# Reshaping a nanobody against a DUF892 family protein

The target is a DUF892 family protein from Chloroflexota: MTHENSVALLTQFVKAHLERLVLLREFRKTVDDPYFKSALSFTIEDTQEAIARASSRLRQLGEIATSKISDETSEKLLRQGSTRRTPADKIRFVHKGLVMQMAWYDTYVKALRDDPDTQATLVALAEQARLRLERWENMMDELKVSPDKSV

The starting nanobody, numbered sequentially along its chain: QVQLQESGGGLVQAGSSLRLACAATGSISGIQQVGWYRQAPGKQRGMVAIILQNGATLYADSVKGRFTISRDNAKNTVYLQMNSLKPEDTATYYCHAADFFGFGSDPDDFEYWGQGTQVTVSS

Modelled complex:
Amino acid sequence: MTHENSVALLTQFVKAHLERLVLLREFRKTVDDPYFKSALSFTIEDTQEAIARASSRLRQLGEIATSKISDETSEKLLRQGSTRRTPADKIRFVHKGLVMQMAWYDTYVKALRDDPDTQATLVALAEQARLRLERWENMMDELKVSPDKSV
Amino acid sequence: QVQLQESGGGLVQAGSSLRLACAATGSISGIQQVGWYRQAPGKQRGMVAIILQNGATLYADSVKGRFTISRDNAKNTVYLQMNSLKPEDTATYYCHAADFFGFGSDPDDFEYWGQGTQVTVSS
Repeated sequence: MTHENSVALLTQFVKAHLERLVLLREFRKTVDDPYFKSALSFTIEDTQEAIARASSRLRQLGEIATSKISDETSEKLLRQGSTRRTPADKIRFVHKGLVMQMAWYDTYVKALRDDPDTQATLVALAEQARLRLERWENMMDELKVSPDKSV
Repeated sequence: QVQLQESGGGLVQAGSSLRLACAATGSISGIQQVGWYRQAPGKQRGMVAIILQNGATLYADSVKGRFTISRDNAKNTVYLQMNSLKPEDTATYYCHAADFFGFGSDPDDFEYWGQGTQVTVSS
């Protein structure tokens, strides 16, 4: 029995979220505002939980989830992140990613009808992501940071 | 900035084949995913086929085994080979490129759409 779509989507998910952690951790090191730092800490932990859930399903499908990204990829991501100089720029950058991630779930949950256990995993991850976005937007409101309208 | 242009649509009879191409005017090699969506009149736009940056492919159930997506990074082009076409495949087909997780090659834009190409399959 093959679950090629499930494996492809979960693998993409894990890799993308490991990459997000690189930037979130770097931003956490460099920001002074306690609310922003706390939101970053919570988001890092929440992202780690999402990776663990997706990785667990990959193992159930007989796959080994990556736990690291290369030094090369990390350096590229840190360079991209460094172009976001102000706290507001960093907040908007993360926000764009969280908003676009919701479109990923909307697109692909239905594509997994042939694997209801992976579909259920994606539904749970989508709910977690919706709450993550909501908390980030609440922080933006408190800090008076407007979202990028193109997102 | 990436711009996408579809080609290869047309009017064909059921059982025929068509090959759609999506040419880009900016590099798409770093973009997380590229694919094809379609929209029939009165319907919502739906996913047809997607190719991920790592080469993995995904297909809508209705096209599995009949359609094949591929990319040629040297030509900056993504293709959709459409075999055994059915009247229900009649739609405008759109090329789409996106970084849904936000860390793509253009930090100011997360997705791009082409203008669409018409495929009409007569019974």

All structures and effects on binding here are a prediction model's presumably reasonable guesses, not measurements.

## L58F

What happens when L58 in the nanobody's CDR2 becomes phenylalanine? Computed binding goes up sharply. The ring keeps leucine's contacts with target N5, L9 and Y108 and also reaches A111, probably covering this largely nonpolar patch more fully. The variant becomes the parent, the design on which further swaps are made.

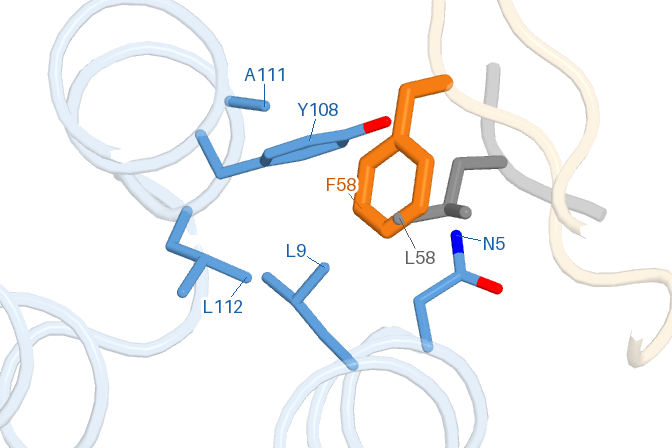
L58F, with the old side chain gray, the new one orange, and target N5, L9, Y108, A111 and L112 blue. Here and below, any dashes link polar atoms that lie close in one sampled model; some don't hold up in repeat predictions, and the text doesn't count them.

## L52F and F101L

What if CDR2 gains a ring through L52F while CDR3 gives one up through F101L? The modelled interface improves. L52 touches only target Y108, whereas F52 adds A8, L9 and Q12. Binder L101 leaves target F13 and H17, keeps A16, Q101 and W104, and gains Q12 and a backbone hydrogen bond to R20. Either swap could be responsible, and both carry forward.

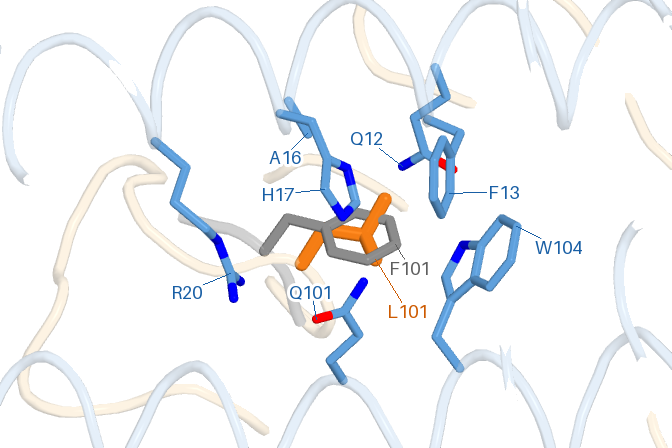
F101L among target Q12, F13, A16, H17, R20, Q101 and W104.

## Q33E

Does a negative charge in CDR1, from Q33E, make a difference? Yes, this is a better predicted binder. Glutamine rests against target Y108 and hydrogen-bonds to it, and glutamate adds a hydrogen bond to W104. A carboxylate can accept from both the tyrosine hydroxyl and the tryptophan NH, which may explain the gain. This variant is the new parent.

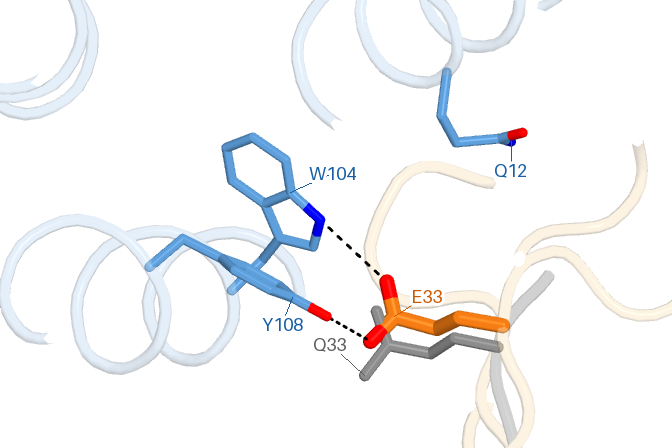
Q33E beside target Q12, W104 and Y108.

## F103L

Can leucine stand in for phenylalanine in CDR3, as F103L? Predicted binding is about unchanged. F103 lies among target R20, L23, L24, F93, V94 and G97, while leucine instead meets L77 and makes a backbone hydrogen bond to Q80. The new contacts seem to offset the old, and the parent stays.

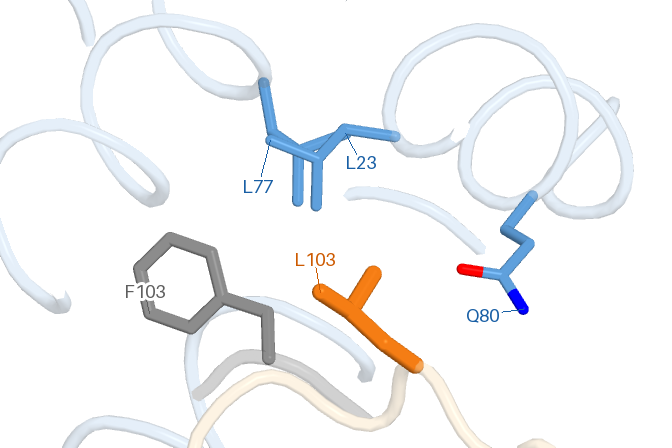
F103L near target L23, L77 and Q80, with the old binder laid onto the new pose.

## F58Q

How does the polar swap F58Q fare in CDR2? Computed binding goes down steeply. The variant cannot be placed reliably, so its contacts are unknown. Presumably an amide is a poor substitute for the ring against target L9, Y108, A111 and L112.

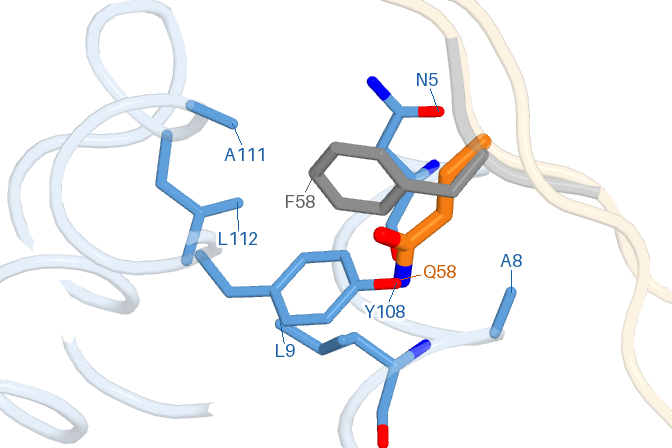
F58Q laid onto the earlier design's pose, with target N5, A8, L9, Y108, A111 and L112.

## F52G and F103V

What follows when F52G and F103V shrink side chains in CDR2 and CDR3 together? The modelled interface deteriorates badly. Glycine has no side chain to hold target A8, L9, Q12 and Y108, and valine meets only E19 and R20, away from the hydrophobic group around F93. Both losses may contribute.

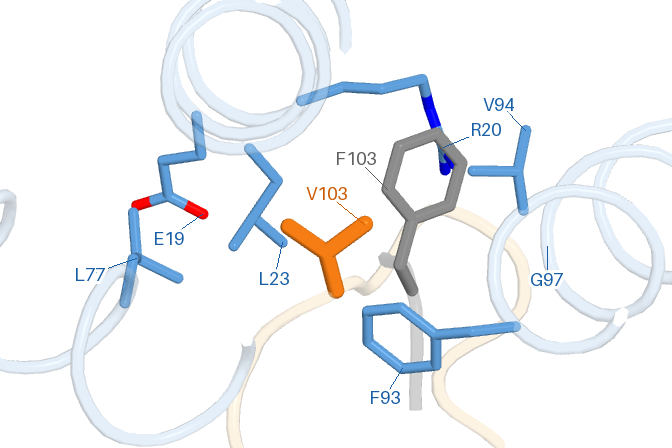
F103V with target E19, R20, L23, L77, F93, V94 and G97.

## Y59E

Is an acid welcome in CDR2, as Y59E? No, predicted binding is reduced. Either residue makes a backbone hydrogen bond to target N5, so that contact does not explain the drop. Elsewhere, binder D108 gains a salt bridge to target K96 but also approaches the like-charged D148.

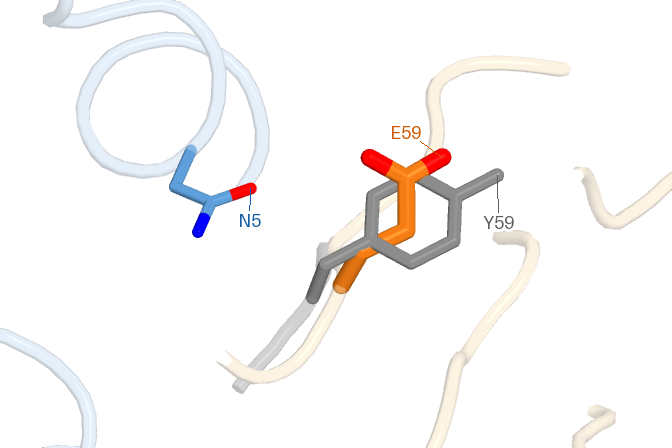
Y59E next to target N5.

## Q32R, F52L and G104E

How about a swap in each CDR: Q32R, F52L and G104E? The result is a poorer predicted binder. Where Q32 only grazes the target, arginine contacts Q12 and A16 and forms a salt bridge with E19. However, binder L52 loses target Q12, and E104, like the glycine before it, hardly engages. A new salt bridge does not guarantee a net gain.

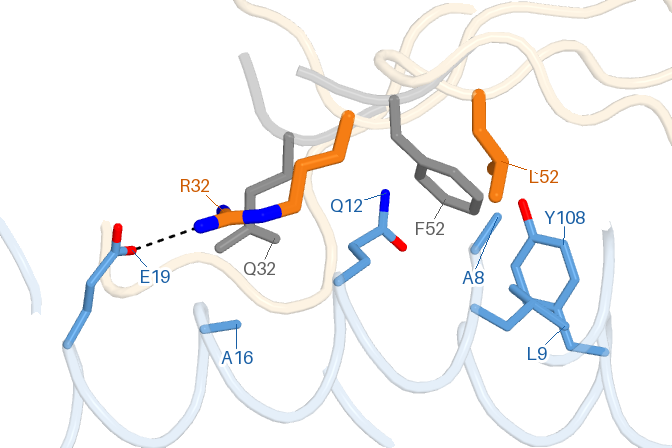
F52L and Q32R with target A8, L9, Q12, A16, E19 and Y108.

## S105W, D106Y and P107W

Suppose CDR3 takes on a run of aromatics, S105W, D106Y and P107W: what then? Computed binding goes down. Binder W105 reaches target L23, L77, Q80 and F93, and Y106 meets K76. But the backbone hydrogen bonds from binder S105 to target R84 and from P107 to K96 disappear, as does the bond from binder E33 to target W104. The added bulk, or the loss of proline's rigidity, may unsettle the loop.

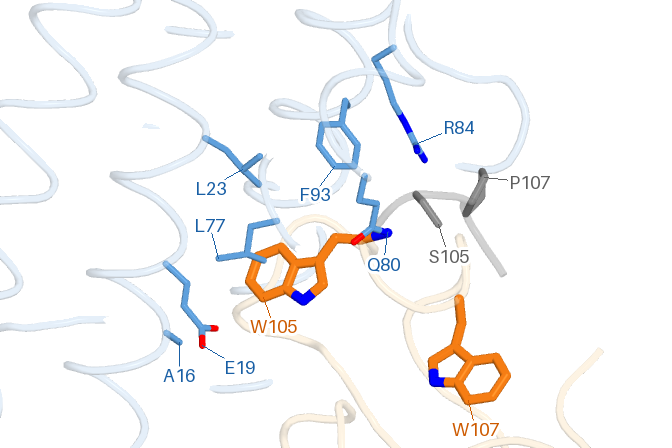
S105W and P107W with target A16, E19, L23, L77, Q80, R84 and F93.

## F103P

What does proline do in CDR3, as F103P? Predicted binding is greatly reduced. Proline touches just target L23 and L77, and the hydrogen bonds from binder E33 to target W104 and from Q53 to K15 are lost. Since leucine is tolerated here, proline's constrained backbone is a likelier cause than the missing aromatic ring.

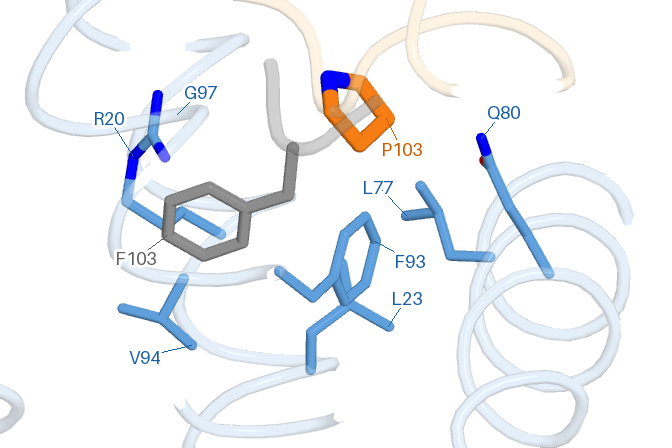
F103P with target R20, L23, L77, Q80, F93, V94 and G97.

## F58V

Will a small branched side chain serve in CDR2, as F58V? Computed binding holds roughly level. Valine keeps target N5, L9 and Y108 but misses A111 and L112, while binder Y37 gains target T107, and binder M47 and I50 gain Y108. Set beside F58Q, this suggests that nonpolar character matters and that neighbors can make up for lost size. The parent keeps F58.

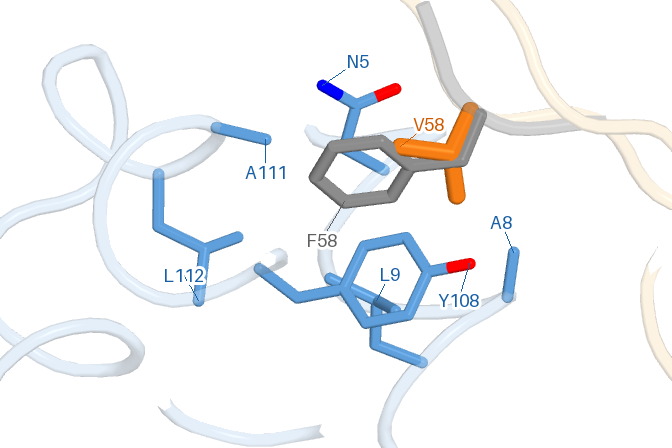
F58V with target N5, A8, L9, Y108, A111 and L112.

## L101M

Does the more flexible side chain of L101M in CDR3 change anything? The modelled interface is about as good as before. Methionine loses target F13 but retains A16, H17, Q101, W104 and the backbone hydrogen bond to R20. It appears to do much the same job, and leucine stays.

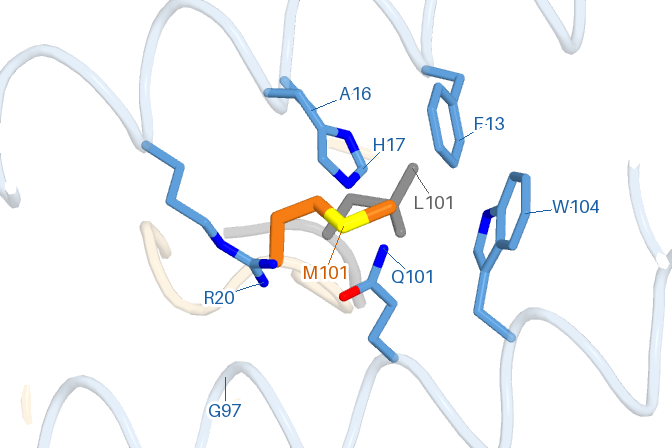
L101M among target F13, A16, H17, R20, G97, Q101 and W104.

## A56V, L101F and D108E

Where do A56V in CDR2 and L101F and D108E in CDR3 lead? To a far poorer predicted binder. V56 still touches target A8, F101 meets the same residues as leucine but lacks the backbone bond to target R20, and E108 finds no stable partner. Hydrogen bonds to target W104, K15 and N5 also vanish, so the larger side chains may together disturb how the nanobody sits.

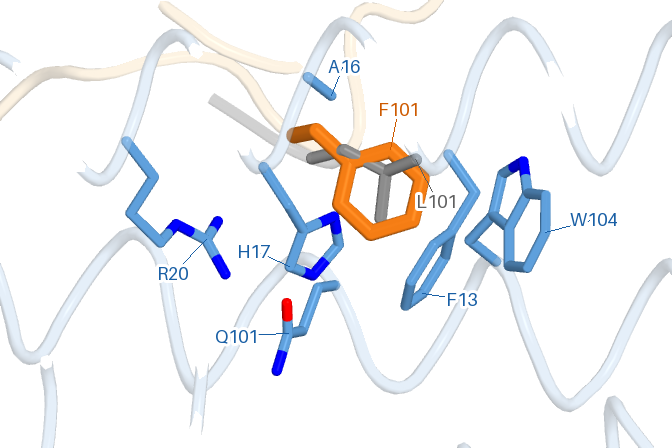
L101F among target F13, A16, H17, R20, Q101 and W104.

## Y59Q

And a neutral amide in CDR2, through Y59Q? Predicted binding is essentially unchanged, and so the parent stands. The backbone hydrogen bond to target N5 persists. The ring therefore seems dispensable, which points to charge as the trouble with Y59E.

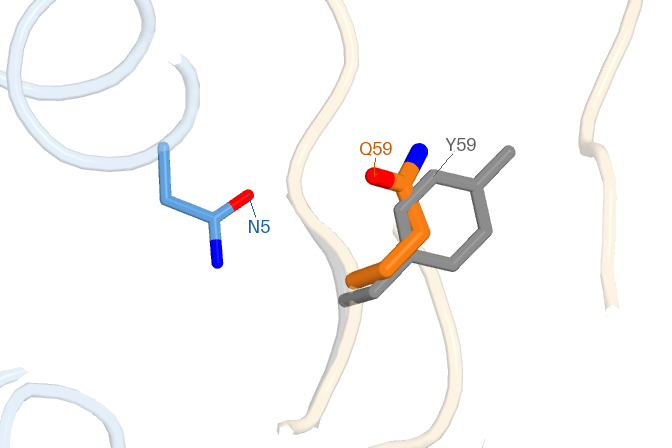
Y59Q next to target N5.

## F100I, S105D and D108E

How does CDR3 respond to F100I, S105D and D108E together? Computed binding goes up. F100 lies against target M100, A103 and W104 and shares a backbone hydrogen bond with Q101, whereas isoleucine contacts A16. Binder L101 shifts to target E19, R20 and L23. D105 touches target T83 in place of serine's backbone bond to R84, and E108 forms a salt bridge with target K96, though near the like-charged D148. The loop seems to find a new fit that no single swap can claim, and all three pass into the parent.

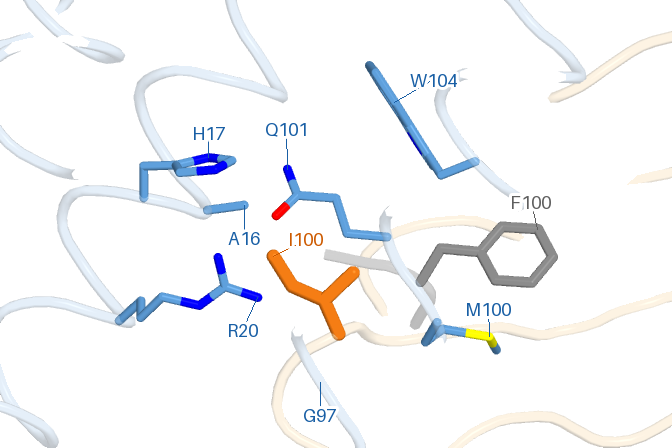
F100I with target A16, H17, R20, G97, M100, Q101 and W104.

## G102H

What comes of giving a CDR3 glycine a side chain, with G102H? The modelled interface deteriorates. Glycine has no lasting contact, and histidine hydrogen-bonds to target E19. Yet the pose shifts: binder I100 leaves target A16, and L101 trades E19 and R20 for A16 and W104. Glycine may give the loop the room or flexibility its arrangement needs.

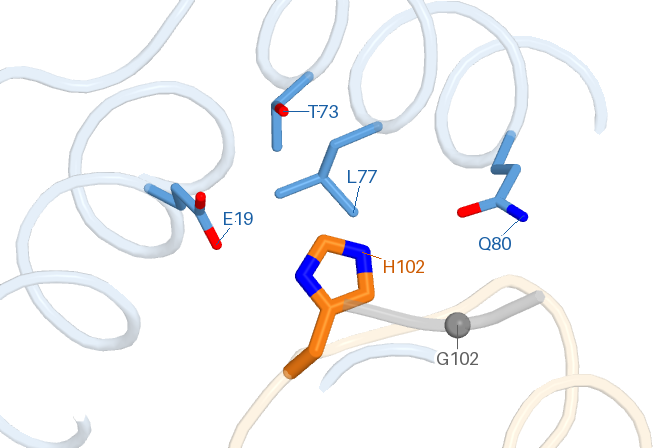
G102H near target E19, T73, L77 and Q80, with the old binder laid onto the new pose.

## I50L, Y59F and L101I

What is the sum of I50L and Y59F in CDR2 and L101I in CDR3? Predicted binding is strongly reduced. L50 sits more firmly against target Y108, but F59 loses the backbone bond to N5, and I101 keeps E19 and R20 while losing L23. These modest changes do not fully explain so large a fall from conservative swaps.

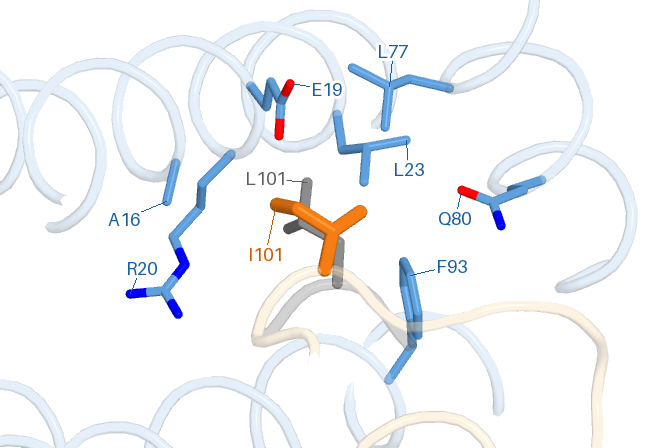
L101I with target A16, E19, R20, L23, L77, Q80 and F93.

## F52L

What does F52L in CDR2 do on its own? Computed binding goes down a long way. Phenylalanine spans target A8, L9, Q12 and Y108, while leucine holds only L9. Binder E33 also loses its hydrogen bond to target W104, and Q53 its bond to K15, suggesting that the ring helps position nearby polar contacts.

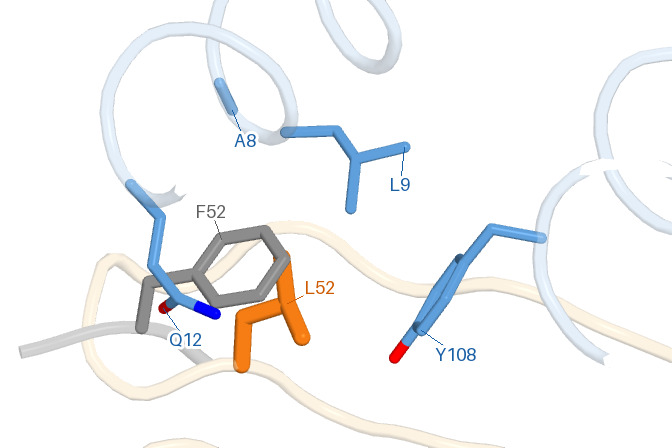
F52L with target A8, L9, Q12 and Y108.

## The resulting design

The best design comes from the F100I, S105D and D108E variant, which also carries Q33E, L52F, L58F and F101L. It is a far better predicted binder than the start, with a confidently modelled interface.

Its sequence: QVQLQESGGGLVQAGSSLRLACAATGSISGIQEVGWYRQAPGKQRGMVAIIFQNGATFYADSVKGRFTISRDNAKNTVYLQMNSLKPEDTATYYCHAADILGFGDDPEDFEYWGQGTQVTVSS

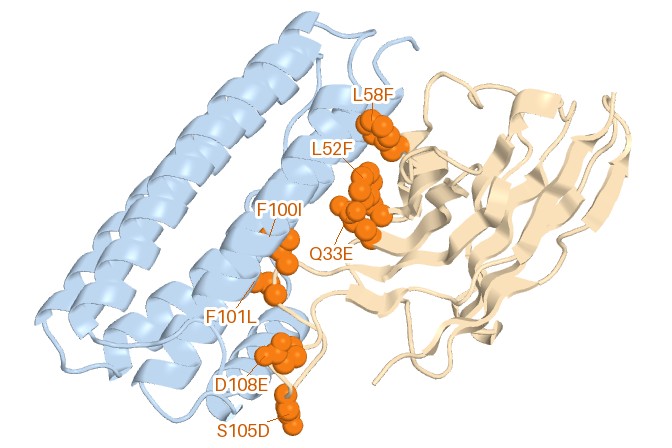
The final complex, with the target pale blue, the binder pale orange, and side chains that differ from the start as orange spheres.

## What this target wants

The predictions favor hydrophobic CDR2 side chains against target L9 and Y108: phenylalanine at binder position 52, and phenylalanine or valine at 58. Beside them, they favor glutamate at 33, hydrogen-bonded to target W104 and Y108. Binder position 59 reaches target N5 through the backbone and accepts tyrosine or glutamine.

In CDR3, the favored combination puts aliphatic I100 and L101 along the target helix from A16 to L23, keeps glycine at 102, and sets D105 by target T83 and E108 by K96.

The predictions argue against leucine at binder position 52, glutamine at 58, glutamate at 59, histidine at 102, proline at 103 and an aromatic run from 105 to 107. Several poorer variants gain a contact while losing established ones, so each swap is best judged across the whole modelled interface.